The target was a DUF3211 domain-containing protein from Sulfolobaceae.

Target sequence: MRVNIKFETSHEREVVFHILSDHTFFFKNFTPFKFIFPSDEENVFYIYGELSSLFSVFPAEAKVRKFVSPVKISYVMLFQPKLIKLPKEKELDMMYMGTEPNGSGKIEINEFLEVLIEYEGEKEKAIVSAIKKTIEKSKREFDEIIRKERIARHI

Starting minibinder sequence: DIEEEVERFAAAAYRLSGGDREIEIRMIRGFLDQYASNPEQYASEEDVRFAEKAREILEELEQ

Structure prediction before any mutation:
């Protein structure tokens, strides 16, 4: 499944593109994934989020590899990397009912702030919809989000 | 519920580390470094409380 979105902004595109290449900032502000963990590799990190389907919330975990060039940022995601079997955990809220989806995808941002979302695998519609919905919601406040970040970085 | 979020955080760190304690420690420390590096983004009372709980998890792992 494939979706295209464009950010509209009054900020300079080069500045925005640079800021969006900060994966911690990008995933925090423009995706439904709530935890971002580093790995031993510089351009590799892990994400965790709780995404909704029609009747339940399901966990989604991925290993992400970042590729950055002057004209493109690519976040290549592998959902449910090979994980060890965990010990039994304490029972949790019944809203947490699904298994973690297996799949692969990409979020790609070009120099014109066009965002491509691709995903293939389990819960395809739910994952793409959750990412798309979060980005569309953030578009309403895009210039304010970028303004605050520029101030924090003095740029 | 902060306690529930902290449990989910800990479980995610354990799963994603593949159960390797040193990787788990680095993942949690790296997460906490994001809080330290971005104080304006993580200044809420809830963020502070979450970081404190995550720090406790890290300290237990480092024993």

Every structure and outcome described here was computed by a predictive model, and no binding was measured.

Predicted binding with F31I worsened relative to the starting design, which remained the baseline. In the binder's second helix, Phe31 had rested against target Phe35, whereas isoleucine met target Phe37 instead. A smaller, branched side chain seemed a poor substitute for a broad aromatic ring.

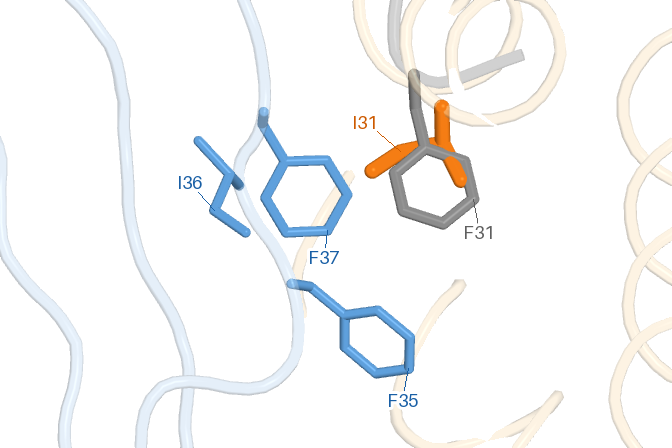
F31I, with the old side chain in gray, the new one in orange, and target Phe35, Ile36 and Phe37 in blue. Only one of the repeated predictions is pictured each time, with dashes for its possible hydrogen bonds; the text goes by what most predictions agree on, which may be fewer bonds.

Carrying A12V, the binder was predicted to attach about as firmly as before, so the baseline stood. Like alanine, valine at this first-helix position touched target Phe37 and Tyr48. Its extra methyl groups were accommodated but found no new partner.

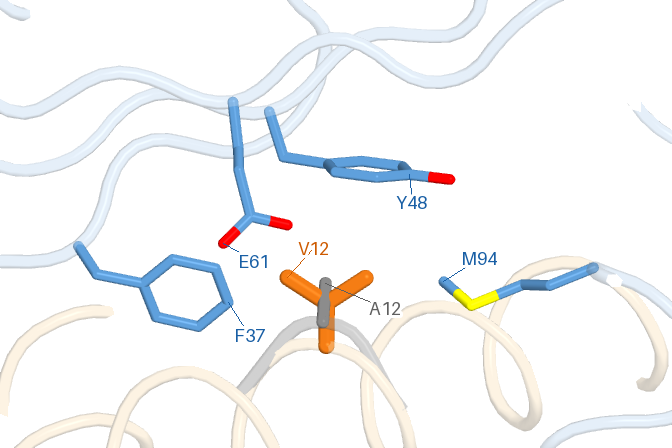
A12V beside target Phe37, Tyr48, Glu61 and Met94.

When L16F was introduced, modelled binding improved greatly, and this variant became the baseline. Leu16, in the binder's first helix, had contacted target Phe37, Tyr46 and Glu61. Phenylalanine kept those partners and added Ile47, Tyr48 and Leu83, while binder Met27 gained contact with target Tyr46. The wide, flat ring probably filled this aromatic patch more completely than leucine could.

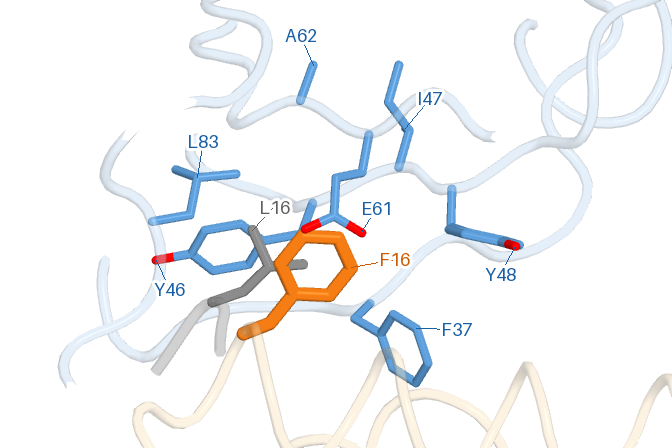
L16F among target Phe37, Tyr46, Ile47, Tyr48, Glu61 and Leu83.

Predicted affinity following F31I, now made on the baseline containing L16F, decreased sharply. Binder Phe31 had still leaned on target Phe35, but the variant could not be placed reliably, leaving its contacts unknown. The better fit at binder position 16 had evidently not made this ring dispensable.

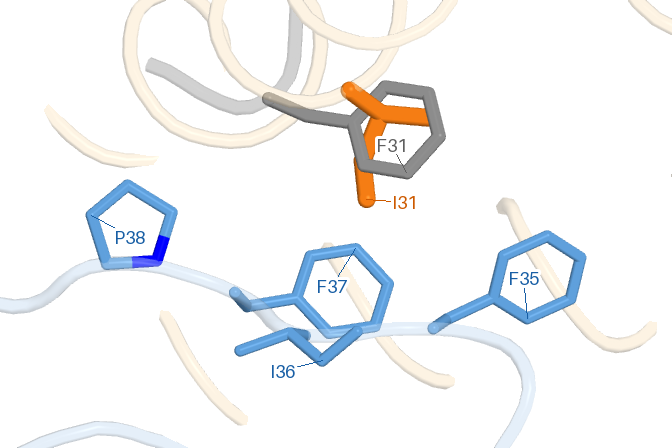
F31I near target Phe35, Ile36, Phe37 and Pro38.

When A11G was applied, binding was expected to persist essentially unchanged, and the edit was not kept. Ala11, in the binder's first helix, had no consistent partner, and glycine only grazed target Lys90 and Asp93. A salt bridge appeared between binder Arg15 and target Asp93 without any evident net benefit.

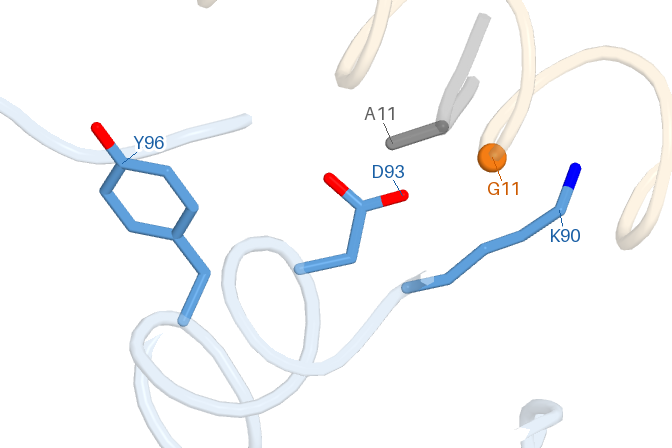
A11G with target Lys90, Asp93 and Tyr96.

Computed binding with M27L worsened. In the binder's second helix, both methionine and leucine lay against target Phe37 and Tyr46, and the variant even added contacts elsewhere, including a hydrogen bond from binder Gln34 to target Thr24. The contacts did not explain the loss, although flexible, unbranched methionine may have conformed better to the rings.

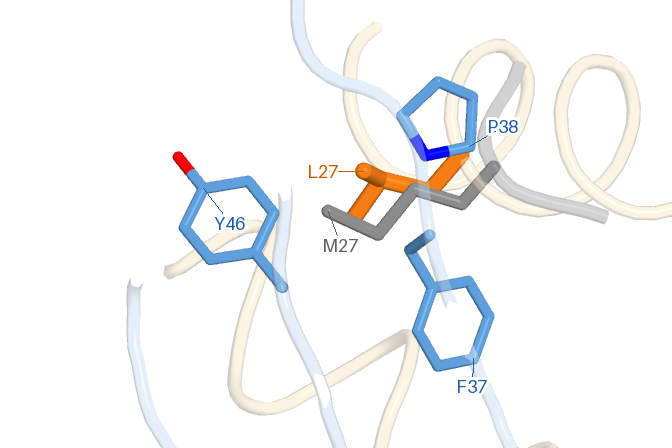
M27L beside target Phe37, Pro38 and Tyr46.

Carrying M27S, the binder was predicted to attach far less firmly, and no dependable arrangement of the complex emerged. Short, polar serine presumably could not cover target Phe37 and Tyr46 as methionine had. Together with the leucine variant, this suggested that both nonpolar reach and shape mattered, and binder Met27 stayed.

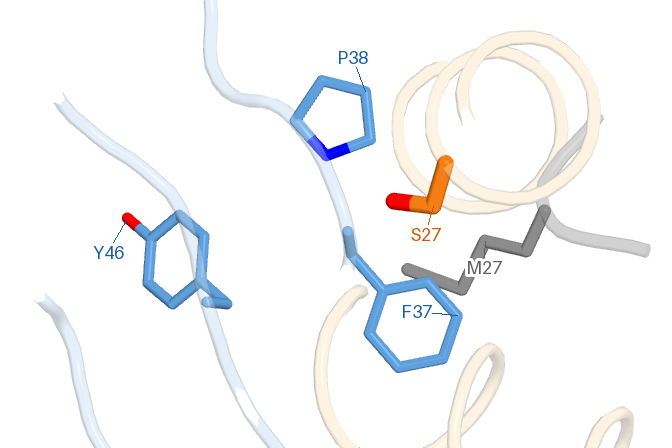
M27S with target Phe37, Pro38 and Tyr46.

When F16Y was introduced into the baseline, modelled binding was greatly weakened. The edit added only a hydroxyl to the ring lodged among target Phe37, Tyr46 and Tyr48, yet the binder's placement became uncertain. A snug site may have lacked room for that group, or buried it without a well-positioned hydrogen-bond partner.

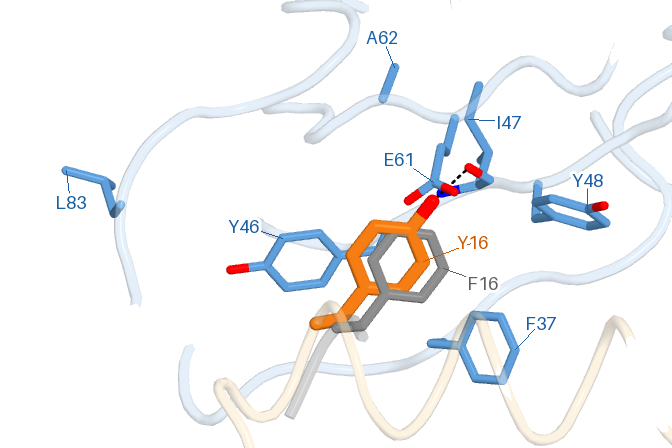
F16Y among target Phe37, Tyr46, Ile47, Tyr48, Glu61 and Leu83.

Predicted affinity following F16R decreased steeply, so phenylalanine was retained. Arginine still touched target Phe37 and Tyr46, but gave up Ile47, Tyr48 and Leu83 and brought its positive charge near target Lys82. It formed a salt bridge with target Glu61 while binder Arg15 lost its own to that residue. The edit thus appeared to sacrifice packing merely to move a charge pair.

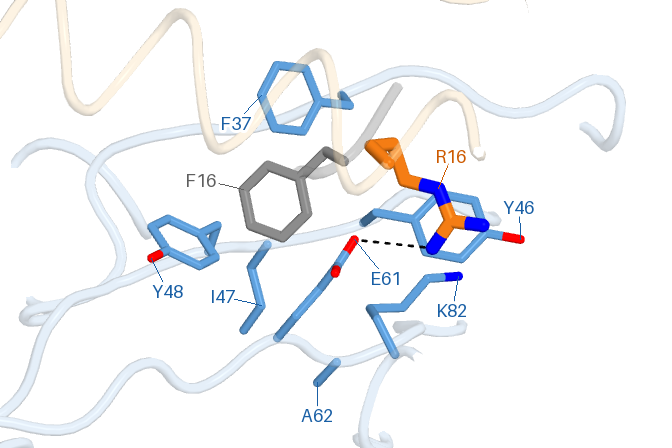
F16R near target Phe37, Tyr46, Tyr48, Glu61 and Lys82.

When Q41Y was applied, the hold on the target was expected to weaken markedly, and the edit was dropped. Gln41, in a binder loop, had only brushed target Phe25, Lys28, Asn29 and Glu149. Tyrosine lay against Glu149 and hydrogen-bonded to it. These contacts did not account for the result, a reminder that a new hydrogen bond need not improve a design.

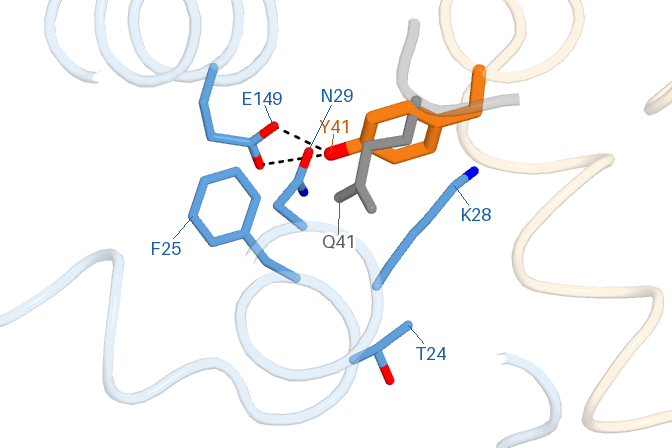
Q41Y beside target Phe25, Lys28, Asn29 and Glu149.

Predicted binding with F31W improved, and the edit joined L16F in the baseline. Tryptophan exchanged phenylalanine's contact with target Phe35 for one with Phe37, and binder Arg8 gained contact with target Tyr96. Isoleucine had made the same exchange and fared worse, so reaching Phe37 was not enough. A large aromatic side chain more likely mattered, perhaps by also supporting the binder's own helices.

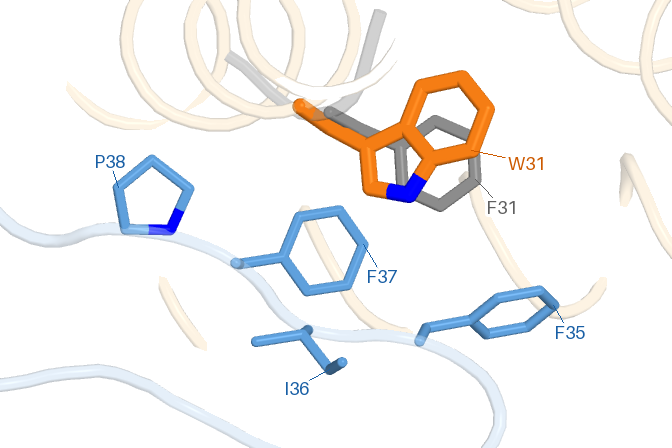
F31W with target Phe35, Ile36, Phe37 and Pro38.

Carrying R15M, the binder was modelled as attaching much less firmly, and arginine stayed. From the binder's first helix, Arg15 had formed salt bridges with target Glu61 and Asp93. Methionine lost both and settled against target Tyr48 and Leu86, while binder Glu7 came near the similarly charged target Asp93. Nonpolar packing apparently could not replace a polar partner for this acidic region.

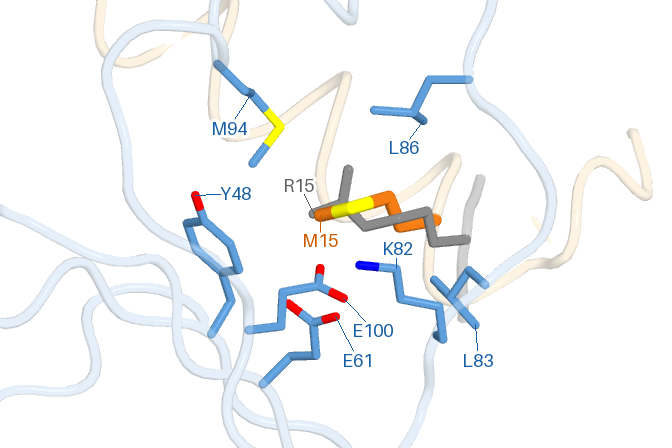
R15M among target Tyr48, Glu61, Leu86 and Glu100.

When A12W was introduced, computed binding was severely weakened, and the baseline was unchanged. Binder Ala12 had sat against target Tyr48, whereas the tryptophan variant yielded no trustworthy binding geometry. Since valine had been tolerated earlier, the space probably allowed a little growth but nothing as bulky as an indole ring.

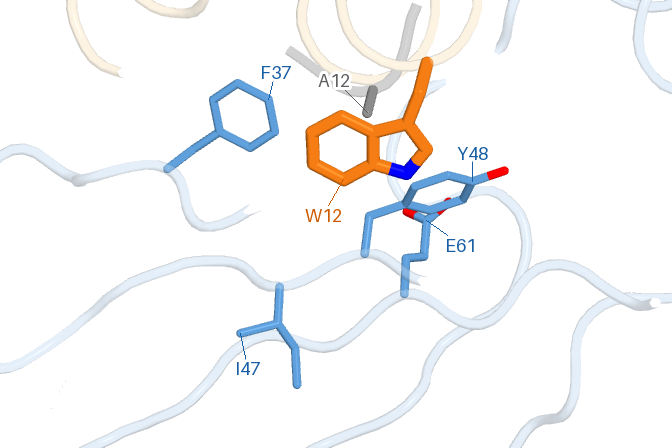
A12W near target Phe37, Ile47, Tyr48 and Glu61.

Predicted affinity following Y42F decreased, so this binder loop kept its tyrosine. Both rings rested against target Lys28, and no change in contacts explained the difference. The missing hydroxyl may have suited a partly exposed position.

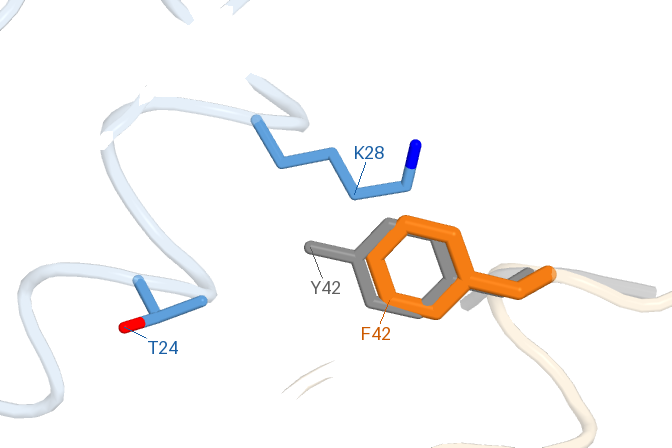
Y42F beside target Thr24 and Lys28.

When A13F was applied, binding was expected to strengthen, and the edit was carried forward with L16F and F31W. This first-helix position touched target Phe37 before and after, but a ring plausibly offered more surface than a methyl group. Elsewhere, binder Met27 reached target Pro38, binder Gln34 hydrogen-bonded to the backbone of target Ile36, and binder Asp47 formed a salt bridge with target Lys28. Binder Ala12 and Phe16 lost contact with target Tyr48 and Ile47, respectively, so the gain may have reflected a wider resettling of the interface.

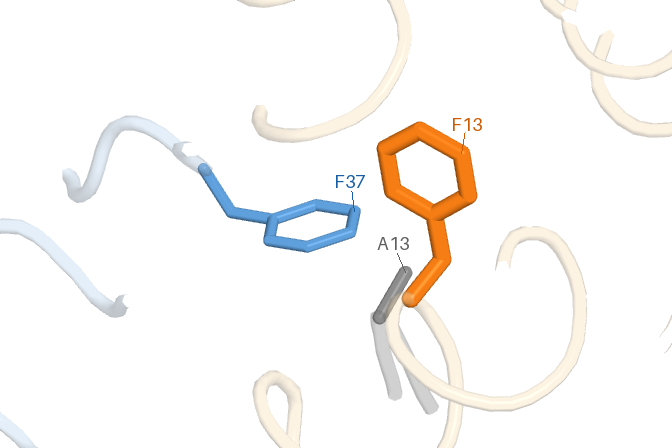
A13F next to target Phe37.

Modelled binding with I23H held roughly level, and the baseline stood. Isoleucine and histidine at this second-helix position both made only glancing contact with target Asp40. The site seemed too peripheral for a more polar side chain to matter.

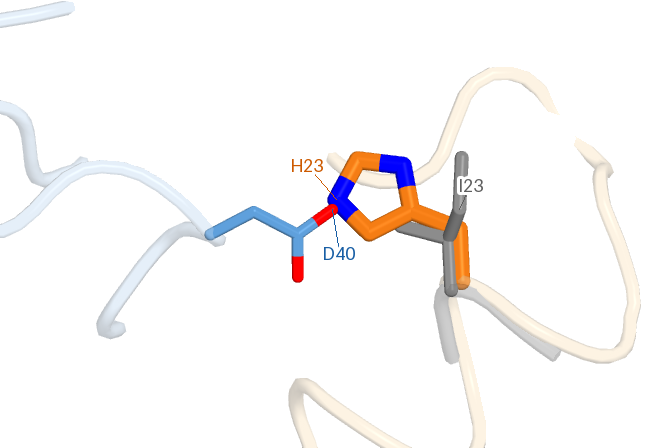
I23H near target Asp40.

Carrying R15Y, the binder was predicted to attach with about equal firmness, and the edit was not adopted. Arginine had touched target Leu86 and formed a salt bridge with Glu61. Tyrosine hydrogen-bonded to target Glu61 and the backbone of Leu83 and Ile84, and lay against Lys82, Ile84, Leu86 and Met97, although binder Met27 lost contact with target Phe37. Unlike methionine at position 15, tyrosine preserved a polar link to Glu61, which may explain why it was tolerated.

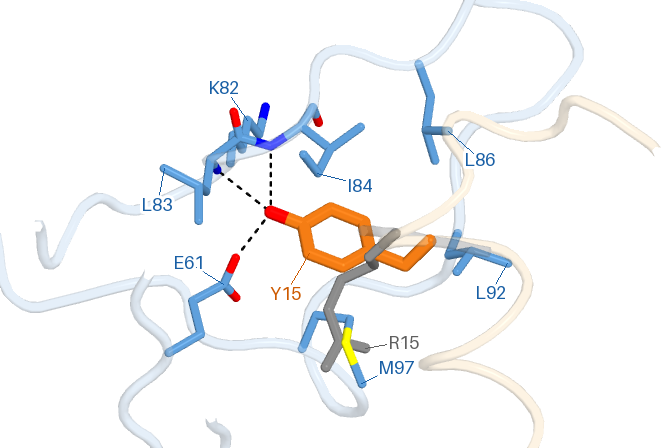
R15Y among target Glu61, Lys82, Leu83, Ile84, Leu86 and Met97.

When Q34F was introduced, predicted binding was greatly weakened, and glutamine was kept. Gln34, in the binder's second helix, had hydrogen-bonded to the backbone of target Ile36 and rested against Pro38. Phenylalanine lost both interactions and only skimmed target Thr24. This part of the target strand probably needed a hydrogen-bonding group, which a phenyl ring could not supply.

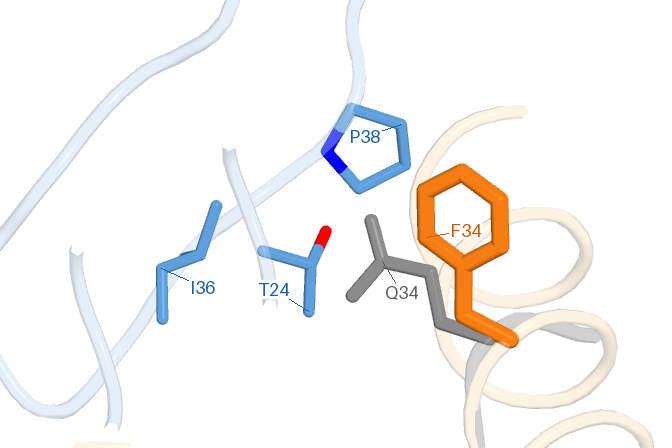
Q34F with target Thr24, Ile36 and Pro38.

The best design overall combined A13F, L16F and F31W, and was predicted to bind far better than the starting design, with a confidently modelled interface.

Final sequence: DIEEEVERFAAAFYRFSGGDREIEIRMIRGWLDQYASNPEQYASEEDVRFAEKAREILEELEQ

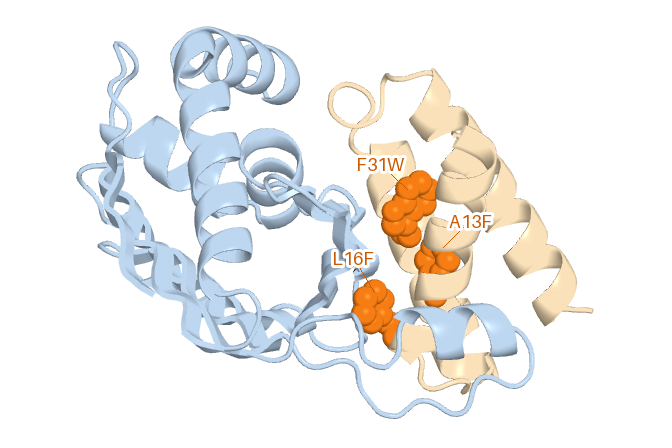
The whole final complex, with the target in pale blue, the binder in pale orange and the side chains that differ from the start as orange spheres.

The predictions favored a binder that covered the target's aromatic strand residues Phe37, Tyr46 and Tyr48 with closely fitting nonpolar side chains. Binder position 16 gave the largest gain with phenylalanine, while tyrosine and arginine there were strongly disfavored. Around it, the preferred binder residues were phenylalanine at 13, methionine rather than leucine or serine at 27, and something small at 12. Position 31 favored a large aromatic, with tryptophan best, although its role may have been indirect, since it was not among the final design's target contacts.

Around that nonpolar center, the predictions favored keeping the binder's polar groups: arginine or tyrosine at 15 to engage target Glu61, glutamine at 34 for the backbone of target Ile36, and glutamine at 41 and tyrosine at 42 near target Lys28. They argued against making these positions more hydrophobic, crowding position 12, or judging an edit by its added contacts alone.